# Varying a nanobody against an Asp23/Gls24 family protein

The target is an Asp23/Gls24 family envelope stress response protein from Pseudonocardiaceae.

Target sequence: MTARQDLTREILAALSKVDGLRPSTPSTVSAASWVPWDWDSLAVEIGEDLVRVQVVATKLPLPALLGKANAVIRPVLARTELATARLEIVVTDVDRTAFKRDSRHRSDA

Starting nanobody, numbered sequentially along the chain: EVQLVESGGGLVQPGGSLRLSCAASGFTFSSSYMSWVRQAPGKGLEWIGVILRLGNIAYNPSLKSLVTISRDNSKNTLYLQMNSLRAEDTATYYCARFSYDFGRLDKAELDIWGQGTTVTVSS

Computed backbone of the complex, before any changes:
Amino acid sequence: MTARQDLTREILAALSKVDGLRPSTPSTVSAASWVPWDWDSLAVEIGEDLVRVQVVATKLPLPALLGKANAVIRPVLARTELATARLEIVVTDVDRTAFKRDSRHRSDA
Amino acid sequence: EVQLVESGGGLVQPGGSLRLSCAASGFTFSSSYMSWVRQAPGKGLEWIGVILRLGNIAYNPSLKSLVTISRDNSKNTLYLQMNSLRAEDTATYYCARFSYDFGRLDKAELDIWGQGTTVTVSS
Repeated sequence: MTARQDLTREILAALSKVDGLRPSTPSTVSAASWVPWDWDSLAVEIGEDLVRVQVVATKLPLPALLGKANAVIRPVLARTELATARLEIVVTDVDRTAFKRDSRHRSDA
Repeated sequence: EVQLVESGGGLVQPGGSLRLSCAASGFTFSSSYMSWVRQAPGKGLEWIGVILRLGNIAYNPSLKSLVTISRDNSKNTLYLQMNSLRAEDTATYYCARFSYDFGRLDKAELDIWGQGTTVTVSS
């Protein structure tokens, strides 16, 4: 019981190391004063043999980012009873910033 | 046709325990986040916690030691176990569906509510 609450926090900490992914969380909540104030935890679902992490991508390409996410999260699970669980990393949205390439300002003067 | 019906409320002595149930119908319960909320007489709403589809829970930290939320997807039923009850736990307890649209990050709300069940802790 308690280990799964700690596990959620550890998964979120690991995910934070992946530049280009963030937990799927609401940006504005009209009822924020009386709803869970740890909104990032709602992106992590932990079952008996499945861990699902829902993310928003802020960079591309997705296969590289998801590979990084797997690489940082699997070791966290390996220390728990979920070492052999399936890990699903679900991209729920791609932020518009992932599609905007920086206009490289060419200084040819 | 969507309904949430709470039961199990009543009068309990301080230090006692009580288990509330919430029967769900008219929607896919196993695919929904579910929540308990309470309202003491004359007070505002106080969120208790949300249980996610796979069974992990986010609790209000001030209530975490007092309550346990669980779900039985085979019975479409949400539970709230309360222990070591105090007079300040007297409230109407509501079951609610927590709508959390991960694809639309600006929407998180309790969109379907039960009628509530009243718990009175008399000292």

Every structure and outcome here is a computed prediction, not a laboratory measurement.

## 1. D106→G

The substitution D106→G, in the binder's CDR3 loop, is predicted to be beneficial. The aspartate only grazes target residues P26, S27 and T28. With glycine, the binder's backbone forms hydrogen bonds to the backbone of S27 and T28 and to the S27 side chain. Glycine is small and flexible, which probably lets CDR3 settle against this target loop. This candidate becomes the incumbent, the design on which further changes are made.

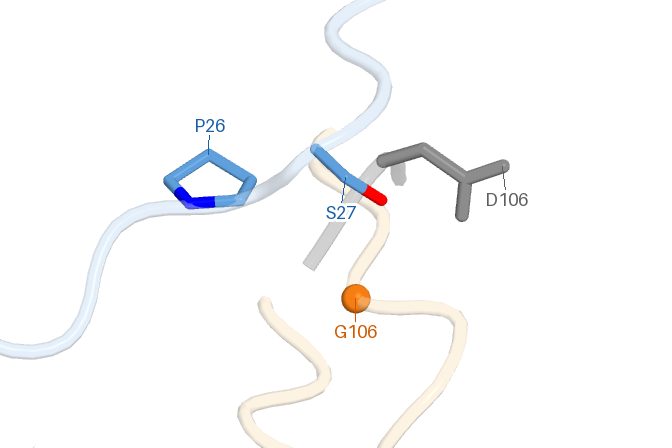
D106→G near target P26 and S27, with the old binder laid onto the new pose, the old side chain in gray, the new in orange and target residues in blue. In every panel, a dashed line is a polar contact in that particular model; the text follows the consensus of the predictions, so the two can differ.

## 2. L54→S, A58→P and A108→G

Combining L54→S and A58→P in CDR2 with A108→G in CDR3 is computed to be strongly unfavorable. In the incumbent, L54 rests against target E45, I46 and L50, while A58 brushes target L42. Binder A108 sits against target P26 and W39 and shares backbone hydrogen bonds with T28 and S30. The candidate cannot be placed reliably on the target. Lost nonpolar surface at 54 and 108 is a plausible cause, but the substitutions cannot be judged separately here.

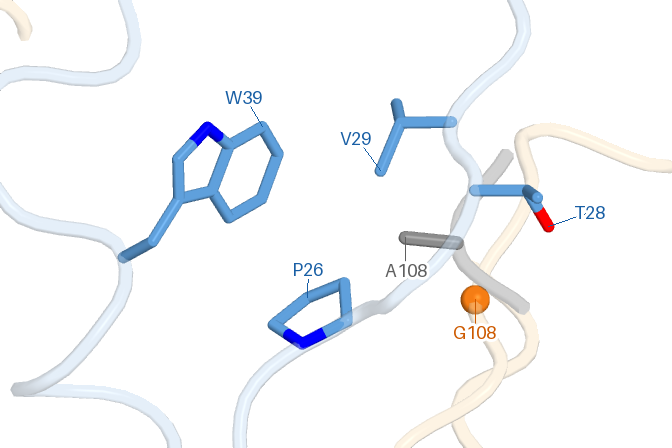
A108→G with target P26, T28, V29 and W39.

## 3. V50→M, L54→Y and R104→K

A candidate carrying V50→M and L54→Y in CDR2 and R104→K in CDR3 is far inferior by the score. Beforehand, binder V50 contacts target W37, L54 covers the target patch around I46, and R104 just reaches target T92 and D93. Afterward, no dependable binding mode emerges. Methionine and tyrosine are both larger than the residues they replace, so crowding is possible, though no single change can be blamed.

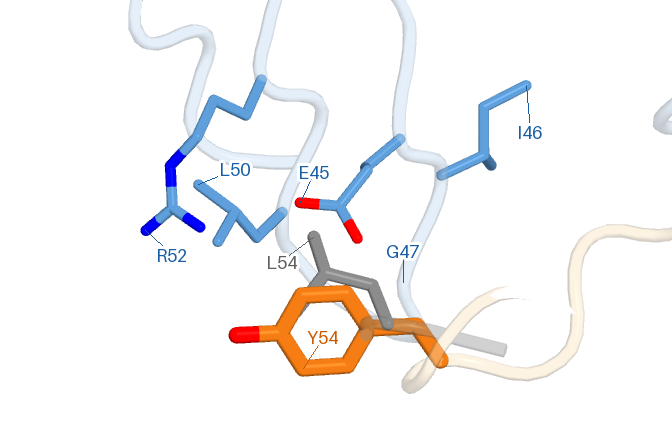
L54→Y with target E45, I46, G47, L50 and R52.

## 4. R104→P

On its own, R104→P is predicted to be neutral. Where arginine skims target T92 and D93, proline lies against D93 and makes a backbone hydrogen bond to target S27. The closer contact brings no clear advantage, and the incumbent keeps its arginine.

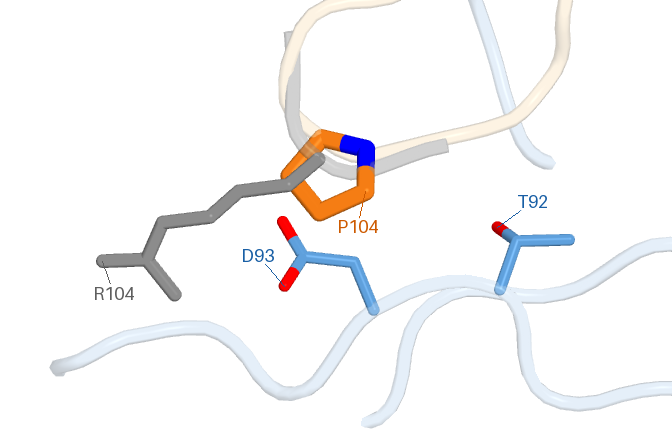
R104→P beside target T92 and D93.

## 5. Y33→N

In CDR1, Y33→N is predicted to be highly deleterious. The tyrosine donates or accepts a hydrogen bond at the backbone of target L42 and leans on target E45. With asparagine, the binder's placement becomes uncertain. Asparagine can form hydrogen bonds too, but it probably lacks the reach and broad ring surface needed to do both jobs.

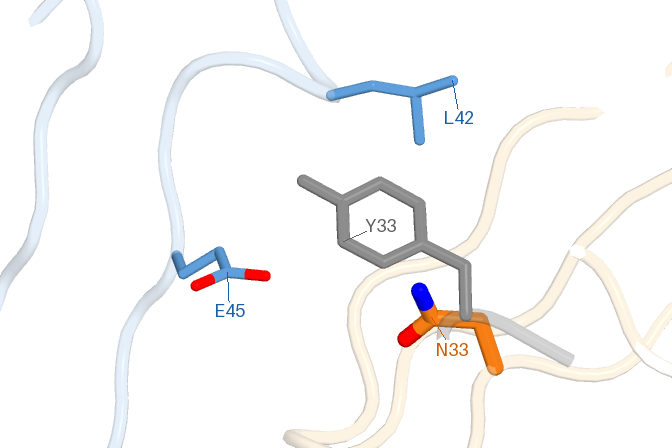
Y33→N with target L42 and E45.

## 6. R53→F

The CDR2 substitution R53→F is computed to be very unfavorable. Binder R53 forms a salt bridge with target E45, although it also lies near the positively charged target R52. Phenylalanine removes both the attraction and the possible repulsion, and the prediction yields no convincing complex. The salt bridge appears to be worth more than the neighboring charge costs.

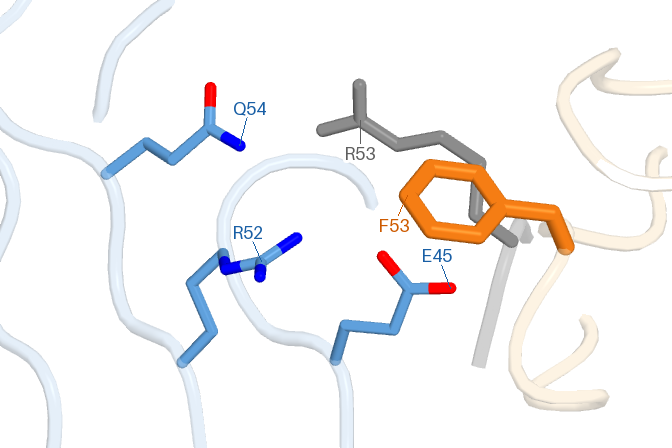
R53→F with target E45, R52 and Q54.

## 7. E109→D

Shortening a CDR3 side chain with E109→D gives a candidate that is superior by the score. Glutamate makes a hydrogen bond to target S30, whereas aspartate has only glancing contact with S30, A31 and A32. The charge is unchanged, and these contacts do not explain the gain. The new incumbent carries G106 and D109.

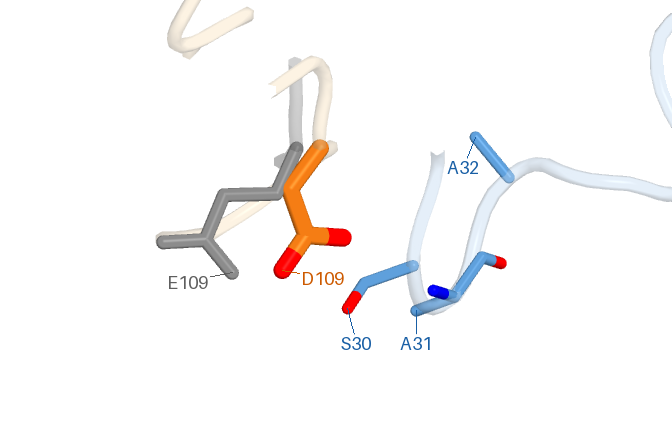
E109→D with target S30, A31 and A32.

## 8. A58→P

Tried alone, A58→P in CDR2 is predicted to be deleterious. Proline fits more closely against target L42 than alanine does, but hydrogen bonds disappear elsewhere: from binder Y33 to the backbone of target L42, from binder Y100 to the backbone of target S24, and from binder G106 to the side chain of target S27. The rigid ring may shift how the binder sits in this sequence context. Alanine stays.

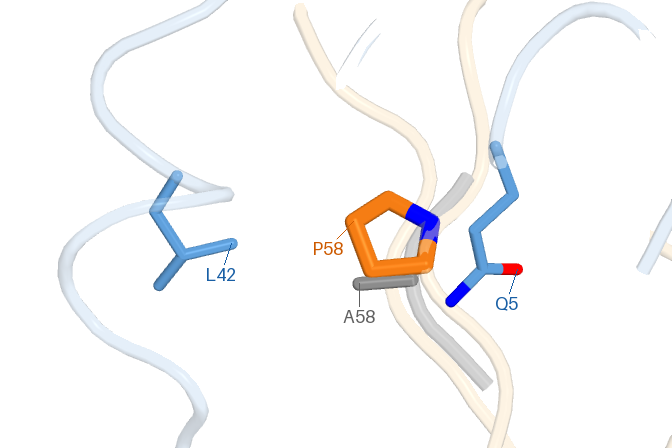
A58→P with target Q5 and L42.

## 9. G55→R

With G55→R in CDR2, the candidate is inferior by the score. Glycine lightly touches target I46, while arginine finds no lasting partner. Elsewhere, the binder gains hydrogen bonds from the R53 backbone to target E45 and from D109 to target S30, and loses the one from G106 to the target S27 side chain. The loop may prefer a backbone shape that glycine adopts easily, and the incumbent is unchanged.

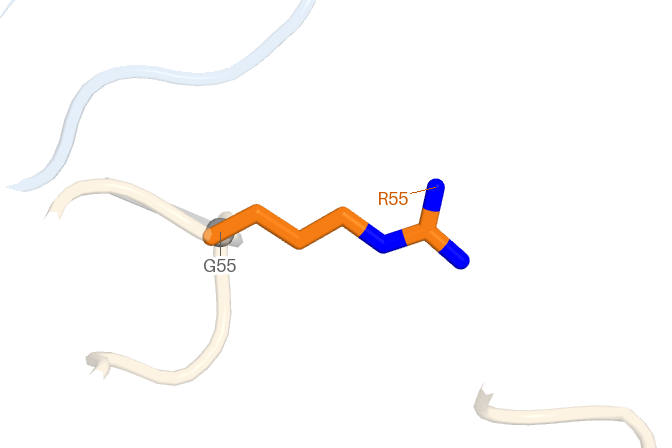
G55→R, with no target residue close enough to be drawn.

## 10. R53→H, Y100→L and D109→I

Together, R53→H in CDR2 and Y100→L and D109→I in CDR3 are computed to be strongly unfavorable. The candidate has no trustworthy position on the target. Histidine is mostly uncharged, making it a poor stand-in for R53 in the salt bridge with target E45. Leucine lacks the hydroxyl that Y100 offers the target S24 backbone, as well as the ring it lays against P26, W39 and L42. Isoleucine puts a nonpolar group where D109 skirts target S30 to A32. Any of these could contribute.

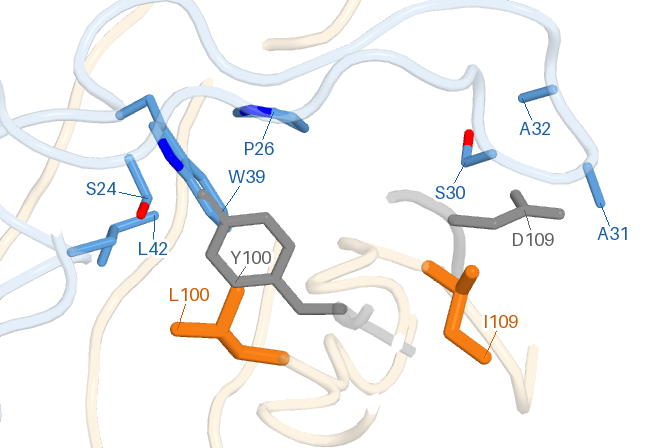
Y100→L and D109→I with target S24, P26, S30, A31, A32, W39 and L42.

## 11. R104→P

Repeated with D109 in place, R104→P is again predicted to be neutral. Arginine and proline both rest on target D93 here, so one contact replaces a similar one. Binder G106 loses its hydrogen bond to the target S27 side chain at no evident net cost. The substitution is not kept.

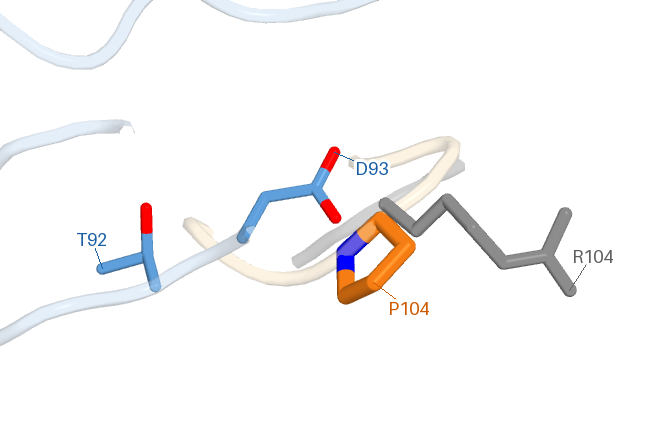
R104→P with target T92 and D93.

## 12. L105→N

The CDR3 substitution L105→N leaves the candidate about level with the incumbent by the score. Both leucine and asparagine make only marginal contact with target S27, which suggests that this side chain matters little to the interface. The bond from binder G106 to the S27 side chain drops out again. The incumbent retains leucine.

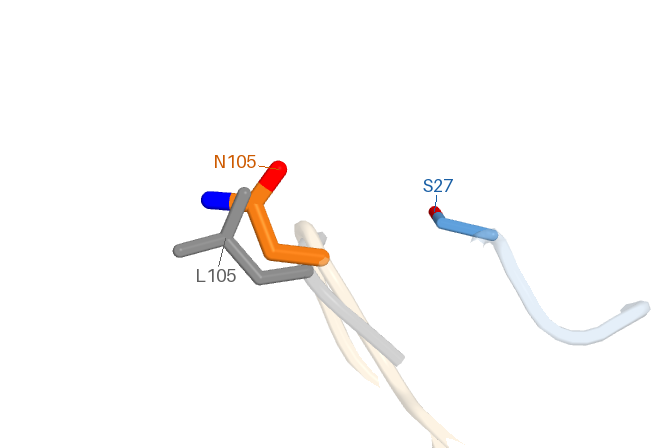
L105→N beside target S27.

## 13. Y100→I, F102→A and K107→Q

Changing CDR3 with Y100→I, F102→A and K107→Q is predicted to be severely deleterious. I100 still meets target L42 but gives up tyrosine's contacts with P26 and W39 and its hydrogen bond to the S24 backbone. F102 lies against target S24, A43, Q54 and T92, with a backbone hydrogen bond to T92, whereas A102 holds no consistent contact. Q107 trades lysine's contact with target T28 for a faint one with P26.

Elsewhere, binder W47 picks up target P36, but binder F98 and R104 lose target W37 and D93, respectively. Removing the aromatic rings likely strips away useful packing, though the share of each substitution is unknown.

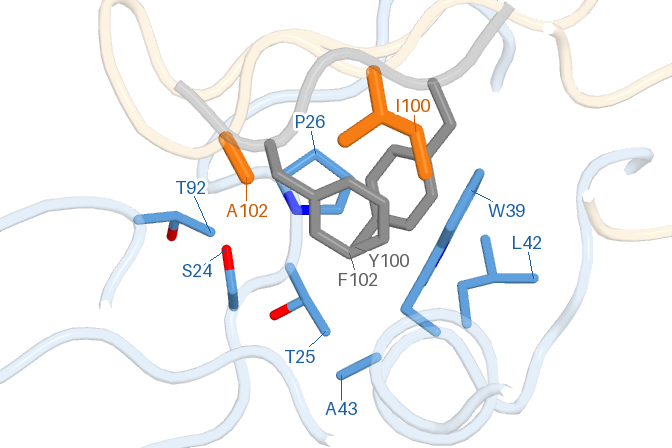
F102→A and Y100→I with target S24, T25, P26, W39, L42, A43 and T92.

## 14. I57→S, A58→P and R104→P

The combination of I57→S and A58→P in CDR2 with R104→P in CDR3 is computed to be favorable. S57 comes just within reach of target Q5, where isoleucine had no stable contact. P58 presses against target L42, and P104 keeps the contact with target D93 while adding a backbone hydrogen bond to S27. Binder D109 gains a hydrogen bond to target S30. In exchange, binder G106 loses its bond to the S27 side chain, and binder L110 leaves target W34.

Alone, A58→P is unfavorable and R104→P neutral, so the gain may come from S57 or from the changes acting together. All three pass into the new incumbent.

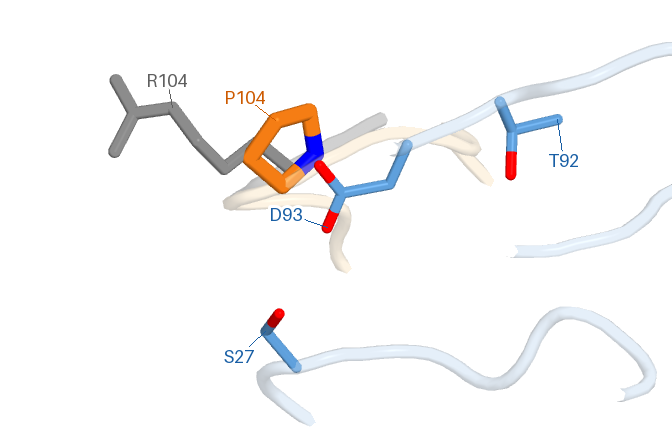
R104→P with target S27, T92 and D93.

## 15. R53→Y

Making the substitution R53→Y produces a candidate that is greatly inferior by the score. Tyrosine still touches target E45 but cannot form a salt bridge with it. Binder Y33 switches its hydrogen bond from the target L42 backbone to E45, and new contacts from binder N60 and P61 to target W37 do not compensate. As with phenylalanine, the likely problem is the missing positive charge.

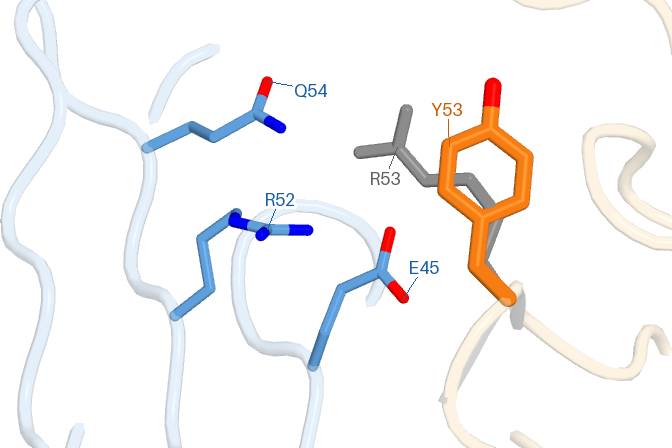
R53→Y with target E45, R52 and Q54.

## 16. L54→S

By itself, L54→S is predicted to be strongly deleterious. Leucine nestles against target E45, I46, G47 and L50, and with serine the complex is no longer predicted with confidence. A small polar side chain probably cannot cover this partly nonpolar patch. The same loss could account for candidate 2, although that does not show its other substitutions to be harmless.

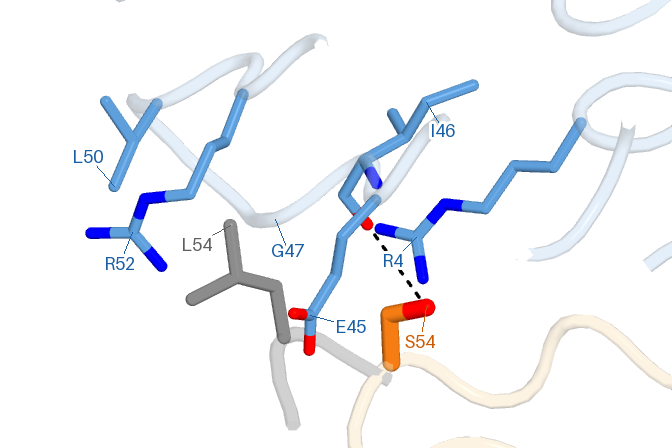
L54→S with target R4, E45, I46, G47, L50 and R52.

## 17. P104→R

Restoring arginine with P104→R is computed to be unfavorable. Arginine keeps the backbone hydrogen bond to target S27 and the contact with D93, and adds a salt bridge to D93 and a hydrogen bond to the target V94 backbone. Binder R53 also gains a backbone hydrogen bond to target E45, and binder L110 returns to target W34.

These richer contacts do not explain the decline. Proline may help hold CDR3 in shape, but since it is neutral in candidates 4 and 11, any such benefit seems to depend on S57, P58 or both. The incumbent keeps P104.

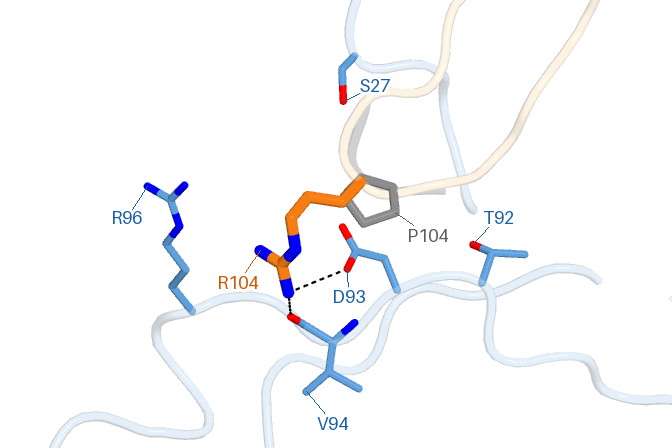
P104→R with target S27, T92, D93, V94 and R96.

## The resulting design

Candidate 14 is the best overall. It carries I57→S, A58→P, R104→P, D106→G and E109→D, is far superior to the start by the score, and has a confidently predicted interface.

Final sequence: EVQLVESGGGLVQPGGSLRLSCAASGFTFSSSYMSWVRQAPGKGLEWIGVILRLGNSPYNPSLKSLVTISRDNSKNTLYLQMNSLRAEDTATYYCARFSYDFGPLGKADLDIWGQGTTVTVSS

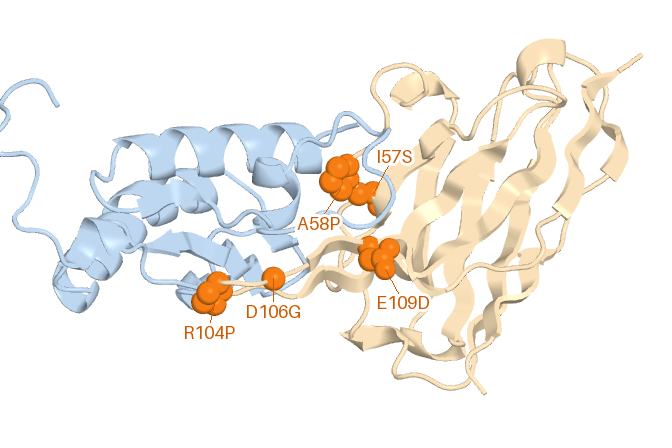
The whole final complex, with the target in pale blue, the binder in pale orange and the side chains that differ from the start as orange spheres.

## What this target wants from a binder

Around the target strand V44 to I46, the predictions favor a long, positive side chain at binder position 53 to pair with target E45, leucine at 54 to cover target I46 and L50, and tyrosine at 33 to reach the backbone of nearby target L42. Single substitutions support each of these. Binder N56, never varied, adds hydrogen bonds to the strand's backbone.

The target's nonpolar surface is met largely by aromatic rings. Binder W47 lies on target W34, V35 and W37, binder F98 and Y100 share target W39 and L42, and binder F102 reaches target S24, Q54 and T92. The case for these rests on modelled contacts and, for Y100 and F102, on combined substitutions.

Along the target loop P26 to S30, the predictions favor close backbone pairing through small residues, with glycine at binder position 106 and alanine retained at 108. They prefer aspartate to glutamate at 109, and favor S57, P58 and P104 as a set.

They disfavor uncharged aromatics at 53, small polar replacements at 33 or 54, arginine at 55 and proline introduced alone at 58. Added contacts do not guarantee a better predicted interface, so each substitution is best judged in the sequence that will carry it.